The target was the flagellar basal body rod protein FlgC from Hyphomicrobiales.

Target sequence: MSLFSAMSIARSGLDASTRRLEAAASNIANQRTTGPVPGADGATTAYRALAVRETDLPGGGVRTEIVPRSPGWTVEPGPGDPNADERGLVAAPNVDIVTETSDLLMARIGYAAAAKVMKVADDMQKTATDMFV

Starting minibinder sequence: QEDLDFILKNIPMSSSEKQLIKVLFDLMKEFVEILPKVRGKFSDENKKNLDDVVEFQKEYRKDPDAFKTLDSQKKFIKILDKFGDILKEFRRLR

The two are predicted to dock like this:
Amino acid sequence: MSLFSAMSIARSGLDASTRRLEAAASNIANQRTTGPVPGADGATTAYRALAVRETDLPGGGVRTEIVPRSPGWTVEPGPGDPNADERGLVAAPNVDIVTETSDLLMARIGYAAAAKVMKVADDMQKTATDMFV
Amino acid sequence: QEDLDFILKNIPMSSSEKQLIKVLFDLMKEFVEILPKVRGKFSDENKKNLDDVVEFQKEYRKDPDAFKTLDSQKKFIKILDKFGDILKEFRRLR
Repeated sequence: MSLFSAMSIARSGLDASTRRLEAAASNIANQRTTGPVPGADGATTAYRALAVRETDLPGGGVRTEIVPRSPGWTVEPGPGDPNADERGLVAAPNVDIVTETSDLLMARIGYAAAAKVMKVADDMQKTATDMFV
Repeated sequence: QEDLDFILKNIPMSSSEKQLIKVLFDLMKEFVEILPKVRGKFSDENKKNLDDVVEFQKEYRKDPDAFKTLDSQKKFIKILDKFGDILKEFRRLR
């Protein structure tokens, strides 16, 4: 395992954490962005909740994508919501605020870990150079 | 606080997080063999930090799969801080 590999893995981890922060923040900001329950046309303006998918890379590290959650919205009661149909139902984003808040914490911890690995890898390189002066 | 600790013990680490611990463990192996030889030259704080880093290496080597939840990642972050402090003192001693 080389310092280059460690830096590459850490950089992919920073990207993964950033994308998780982005997805969770978007979900929280839009948790009440409802739309009409889709009719025959299947269309709705409801916000579709986001998820994150990590794929391992052959050389180490990950590629991270923000993808639509499945399902992105659910049918829920929306009393007083302008988007409610005659039954009082709306398409509501598939967002659980407790889960999203926890995801923000996890992503911040992951970001800190990746940043510290990069810092320590740099310190290791400096220490090795000093040993062989 | 108890609820947070329980949650962290039950949330799995992501693949990127697991890879970070493994790559750091591998890189630290050489330093963990050298640094104890000069333990006596370190400050009292870094003598303790070195003992903690060595213990982490032993625990991870014995059972890497035990390090799979977010509480493990928080422990890992603390070890990284301690190791960084040790390396800085080591460079000053040369």

All structures, and all judgments of whether a mutation raised, lowered or preserved binding, were computed rather than measured.

## Round 1: S14P

S14, in a binder loop, only grazed the target's R20 and E54. Our calculations indicated that S14P was neutral toward complex formation. Proline made the same glancing contacts, suggesting that this side chain contributed little. The starting sequence remained the working design.

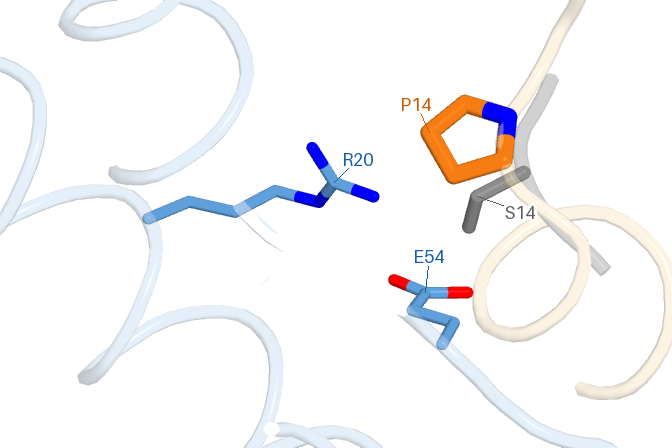
S14P beside R20 and E54, with the old side chain gray, the new one orange and target residues blue. Here and below, any dashes link polar atoms that lie close in one sampled model; the text follows the consensus of the predictions, so the two can differ.

## Round 2: L20E and F83I

L20, in binder helix 2, lay against the target's I9, A10, A113, A114 and V117, while F83, in helix 4, met target V120 and M124. For the L20E/F83I variant, predicted binding deteriorated. No reliable pose emerged, and the pair was dropped. Burying a charge among nonpolar residues was a plausible cost, but the smaller isoleucine may also have mattered.

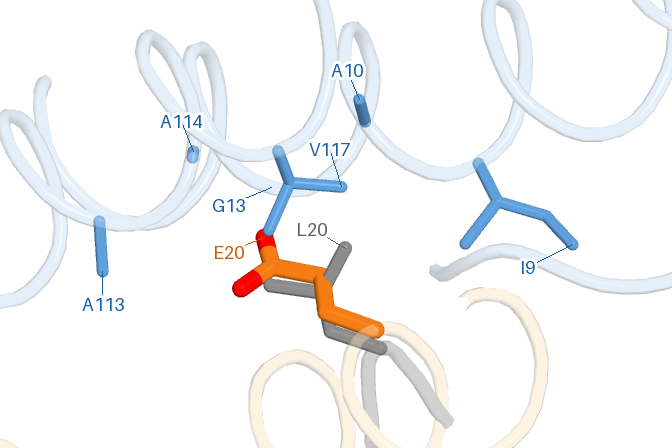
L20E among target I9, A10, A113, A114 and V117.

## Round 3: I77M

I77, in binder helix 4, touched the target's I109, A113 and K116. The I77M variant was expected to bind on par with the working design and was not adopted. Methionine exchanged target I109 for A112, apparently trading one nonpolar contact for another.

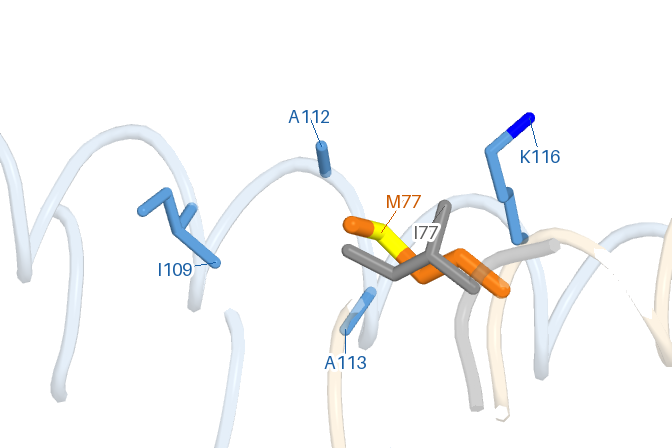
I77M with target I109, A112, A113 and K116.

## Round 4: I77F

The same isoleucine, against target I109, A113 and K116, next became phenylalanine. When I77F was introduced into the working design, modelled binding declined. The binder could not be placed with confidence, and isoleucine stayed. Perhaps the site accommodated a flexible chain more easily than a rigid ring.

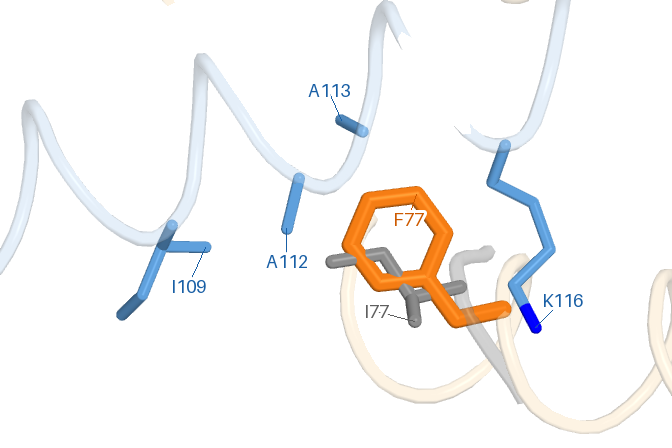
I77F with target I109, A112, A113 and K116.

## Round 5: L24M

L24, in binder helix 2, rested on the target's V117. Our calculations indicated that L24M strongly favored complex formation. Methionine kept that contact and also reached target V120, so its longer, unbranched chain probably fitted this hydrophobic patch more fully. The variant became the working design.

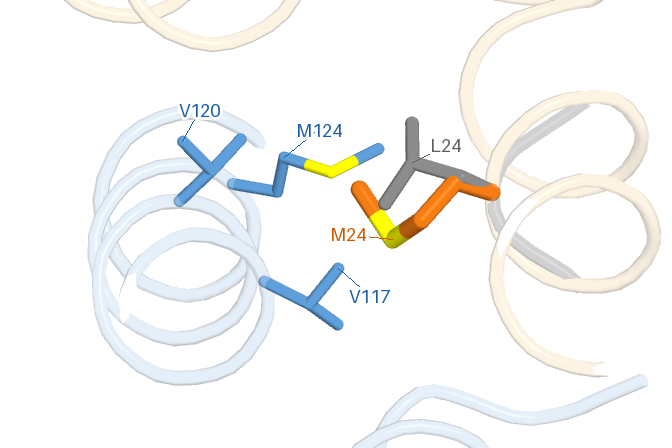
L24M near target V117, V120 and M124.

## Round 6: V23H

V23, in binder helix 2, contacted the target's M1, A6 and I9. For the V23H variant, predicted binding deteriorated sharply. Histidine kept target M1 and I9 but lost A6. Its larger, polar ring seemed a poor match for that nonpolar surface, at least in this design, and it was set aside.

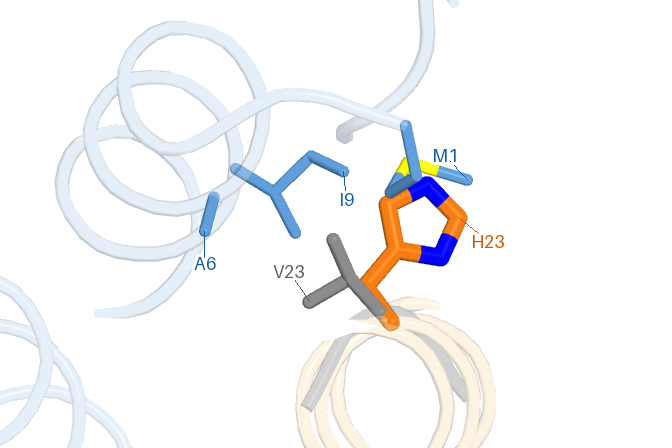
V23H with target M1, A6 and I9.

## Round 7: L80R

L80, in binder helix 4, sat against the target's K116, V117 and V120. The L80R variant was expected to bind far more weakly than the working design and was discarded. There was no dependable pose, but arginine presumably brought an unwelcome positive charge next to the valines and lysine.

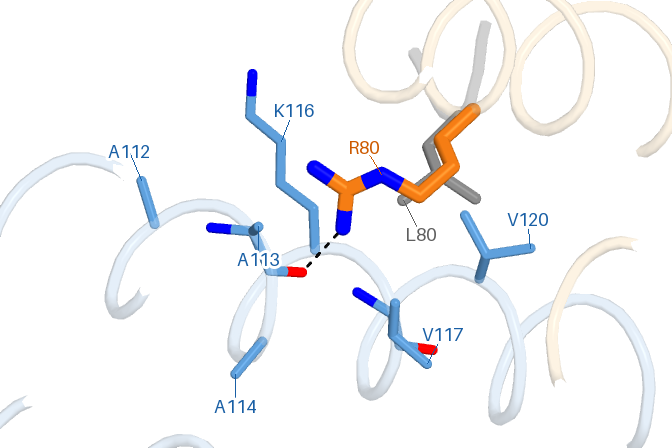
L80R near target K116, V117 and V120.

## Round 8: L87M

L87, in binder helix 4, touched the target's D123, M124 and T127. When L87M was introduced, computed binding declined. Methionine retained only T127, and the binder's F31 and I34 lost contact with target M131. Branched leucine probably filled this site better, and it was kept.

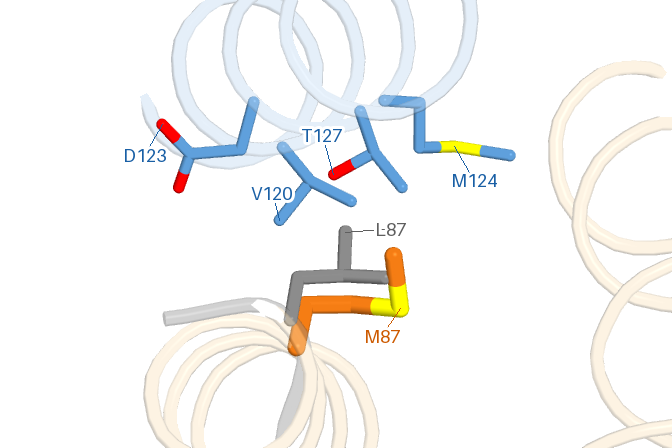
L87M with target V120, D123, M124 and T127.

## Round 9: L4M

L4, in binder helix 1, scarcely reached the target's L105. Our calculations indicated that L4M was neutral toward complex formation. Methionine settled against L105, but contacts lost elsewhere, with target I109 and G110, may have offset the gain. The working design was unchanged.

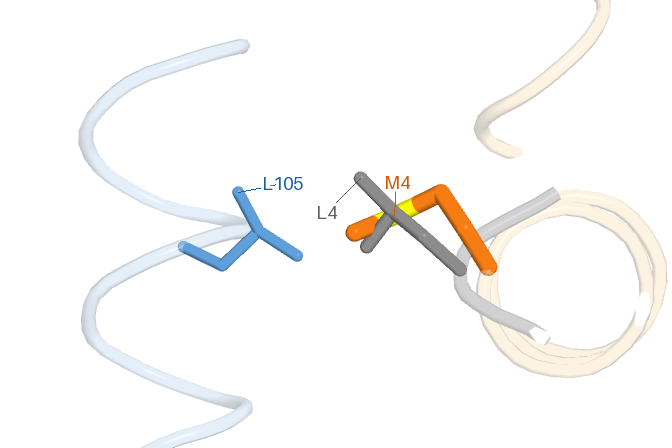
L4M beside target L105.

## Round 10: D26W and R91L

D26, in binder helix 2, brushed the target's M1. R91, in helix 4, formed a salt bridge with target D123, hydrogen-bonded to its backbone and to T127, and lay along K126 and T127. For the D26W/R91L variant, predicted binding deteriorated greatly.

Tryptophan spread over target M1, S2, L3 and A6, while leucine touched only T127. Losing arginine's polar bonds was a likely cost, although the bulky tryptophan could have shared the blame. Neither mutation was kept.

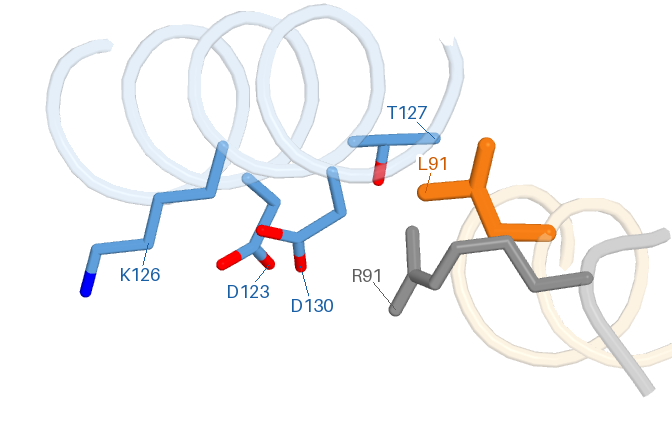
R91L with target D123, K126, T127 and D130.

## Round 11: R91W

Binder R91, with its bonds to target D123 and T127, was then replaced alone. The R91W variant was expected to bind more weakly than the working design. Tryptophan leaned on target K126 and D130 but made none of those bonds, suggesting that bulk could not substitute for charge and hydrogen bonding here. Arginine stayed.

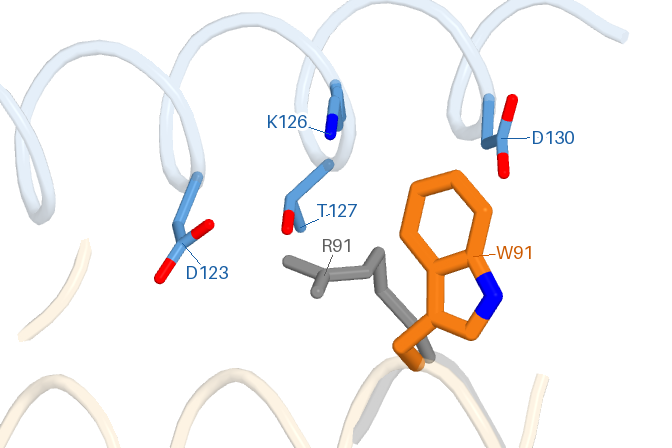
R91W with target D123, K126, T127 and D130.

## Round 12: E17R and L27F

In binder helix 2, E17 touched the target's G110, and L27 touched its S2, L3 and M124. When E17R and L27F were introduced together, modelled binding held steady. Arginine met target M106 and hydrogen-bonded to its backbone, while phenylalanine contacted target M1, A121 and M124. The contacts seemed rearranged without net benefit, and the pair was not retained.

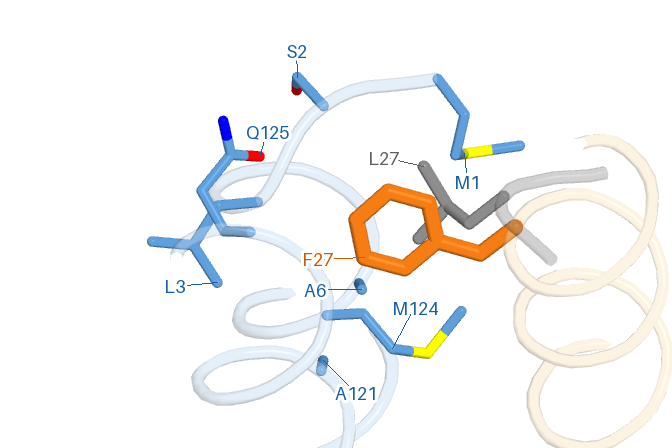
L27F among target M1, S2, L3, A121 and M124.

## Round 13: R94N

R94, the binder's last residue, lay against the target's D130 and hydrogen-bonded to its backbone. Our calculations indicated that R94N favored complex formation. Asparagine made no lasting contact with the target, so the contacts did not explain the gain. R94N joined L24M in the working design.

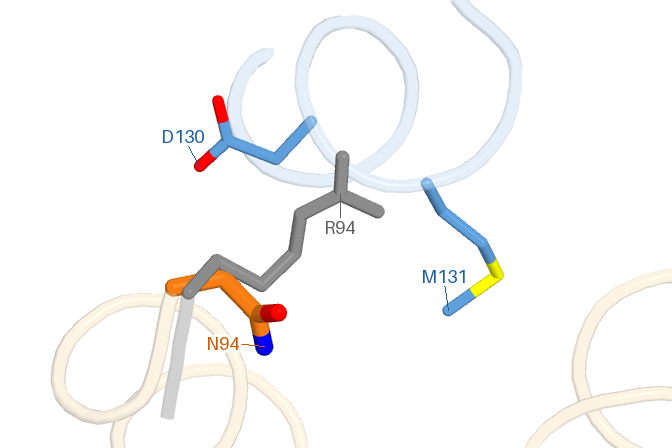
R94N with target D130 and M131.

## Round 14: L80V

Binder L80 still rested on the target's K116, V117 and V120. For the L80V variant, predicted binding deteriorated. Valine touched the same residues but, being shorter, probably filled the space less snugly. Together with L80R, this suggested a need for both nonpolar character and sufficient reach. Leucine was retained.

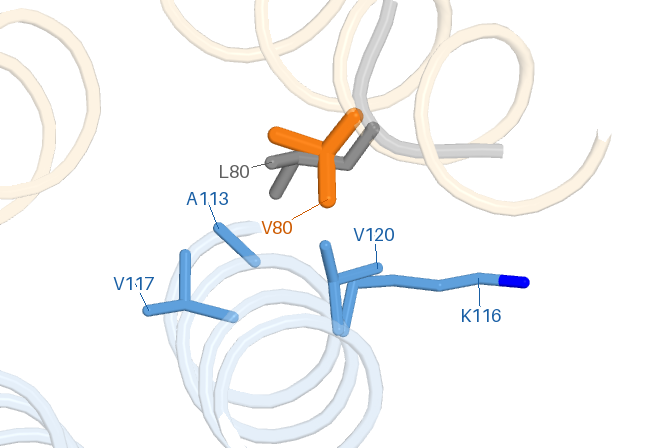
L80V with target A113, K116, V117 and V120.

## Round 15: S16Y and V23H

In binder helix 2, S16 touched the target's V62, and V23 its M1, A6 and I9. The S16Y/V23H variant was expected to bind more strongly than the working design, and both mutations were carried forward.

Tyrosine covered target G13, A16, G61 and V62, where small residues presumably left room for a ring. Histidine kept only target M1, and the binder's S15 and Q19 lost their hydrogen bonds to the target. Since V23H alone had fared much worse in an earlier design, tyrosine was the likelier source of the gain, but S16Y was never tested separately.

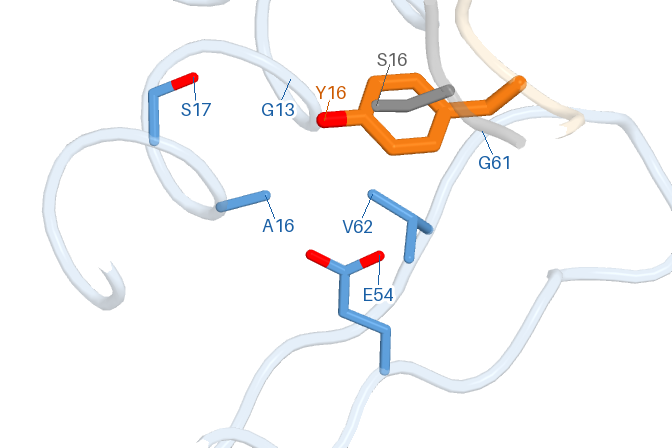
S16Y among target G13, A16, G61 and V62.

## Round 16: Y16L

The binder's new Y16, lying over target G13, A16, G61 and V62, was changed to leucine. With Y16L in the working design, computed binding declined. Leucine lost target A16 and picked up S12, keeping the other contacts. A broad, flat ring probably covered this glycine-rich surface better, and tyrosine stayed.

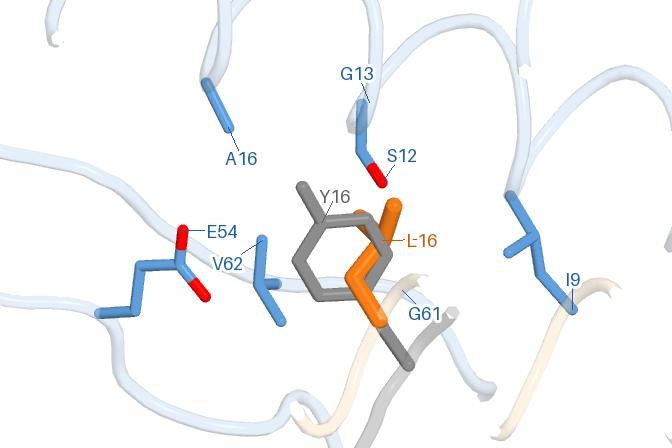
Y16L among target S12, G13, A16, G61 and V62.

## Round 17: L80Q and G84Y

In binder helix 4, L80 contacted the target's K116, V117 and V120, while G84 only skimmed its V120 and D123. Our calculations indicated that L80Q with G84Y strongly disfavored complex formation. No trustworthy pose resulted, and both were dropped. Polar glutamine on a hydrophobic patch, crowding by tyrosine, or both could have been responsible.

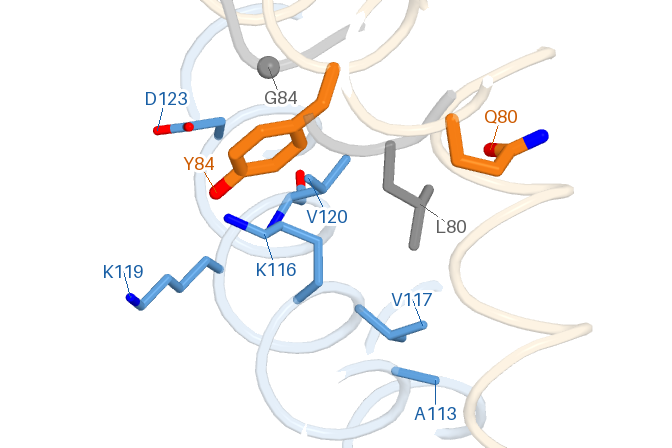
L80Q and G84Y laid onto the earlier design's pose, near target K116, V117, V120 and D123.

## Round 18: F83M

F83, in binder helix 4, bridged the target's V120 and M124. For the F83M variant, predicted binding deteriorated steeply. Methionine held V120 but lost M124, suggesting that the ring's breadth helped span this patch. Phenylalanine was kept.

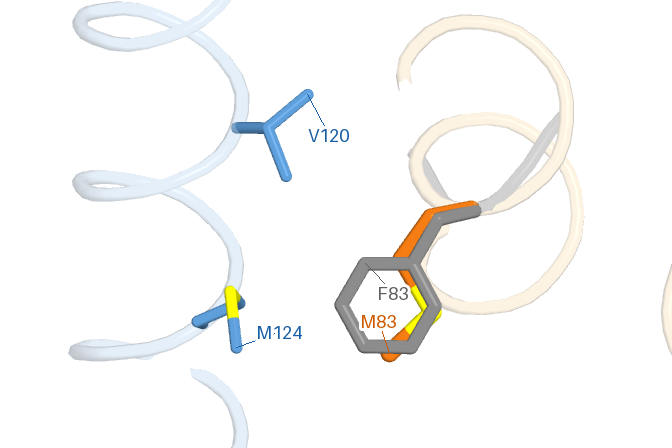
F83M with target V120 and M124.

## What FlgC asked of a binder

The best design carried S16Y, V23H, L24M and R94N. It was predicted to bind far better than the starting design, with a confidently modelled interface.

Final sequence: QEDLDFILKNIPMSSYEKQLIKHMFDLMKEFVEILPKVRGKFSDENKKNLDDVVEFQKEYRKDPDAFKTLDSQKKFIKILDKFGDILKEFRRLN

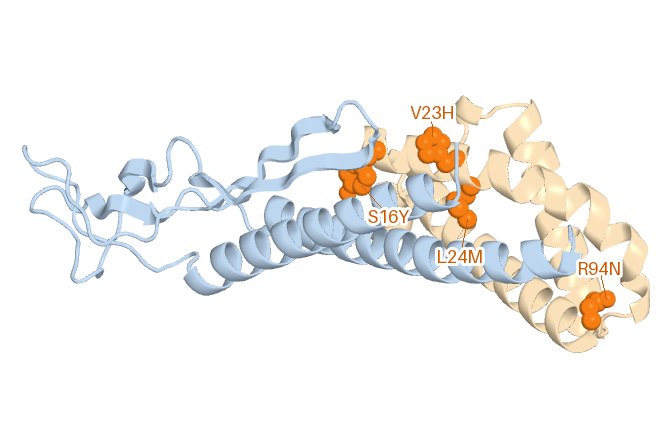
The final complex, with the target pale blue, the binder pale orange and side chains that differ from the start as orange spheres.

The predictions favored a hydrophobic face on binder helices 2 and 4, centered on the target's V117, V120 and M124. Binder L20, M24, L80, F83 and L87 carried this core, and shape mattered at each position tested alone: methionine was preferred at 24, leucine at 80 and 87, and phenylalanine at 83. Position 77 accepted isoleucine or methionine. Toward the edges, the predictions favored tyrosine at 16, over target G13 and G61, and arginine at 91, although the final model showed it only resting against target K126 and T127. Asparagine was preferred at 94 for no evident reason.

The calculations argued against charged or polar residues in the core, smaller side chains at binder positions 80 and 83, and bulky rings at 77 and 91. Histidine at 23 was accepted only alongside tyrosine at 16, so it was not a choice to copy on its own.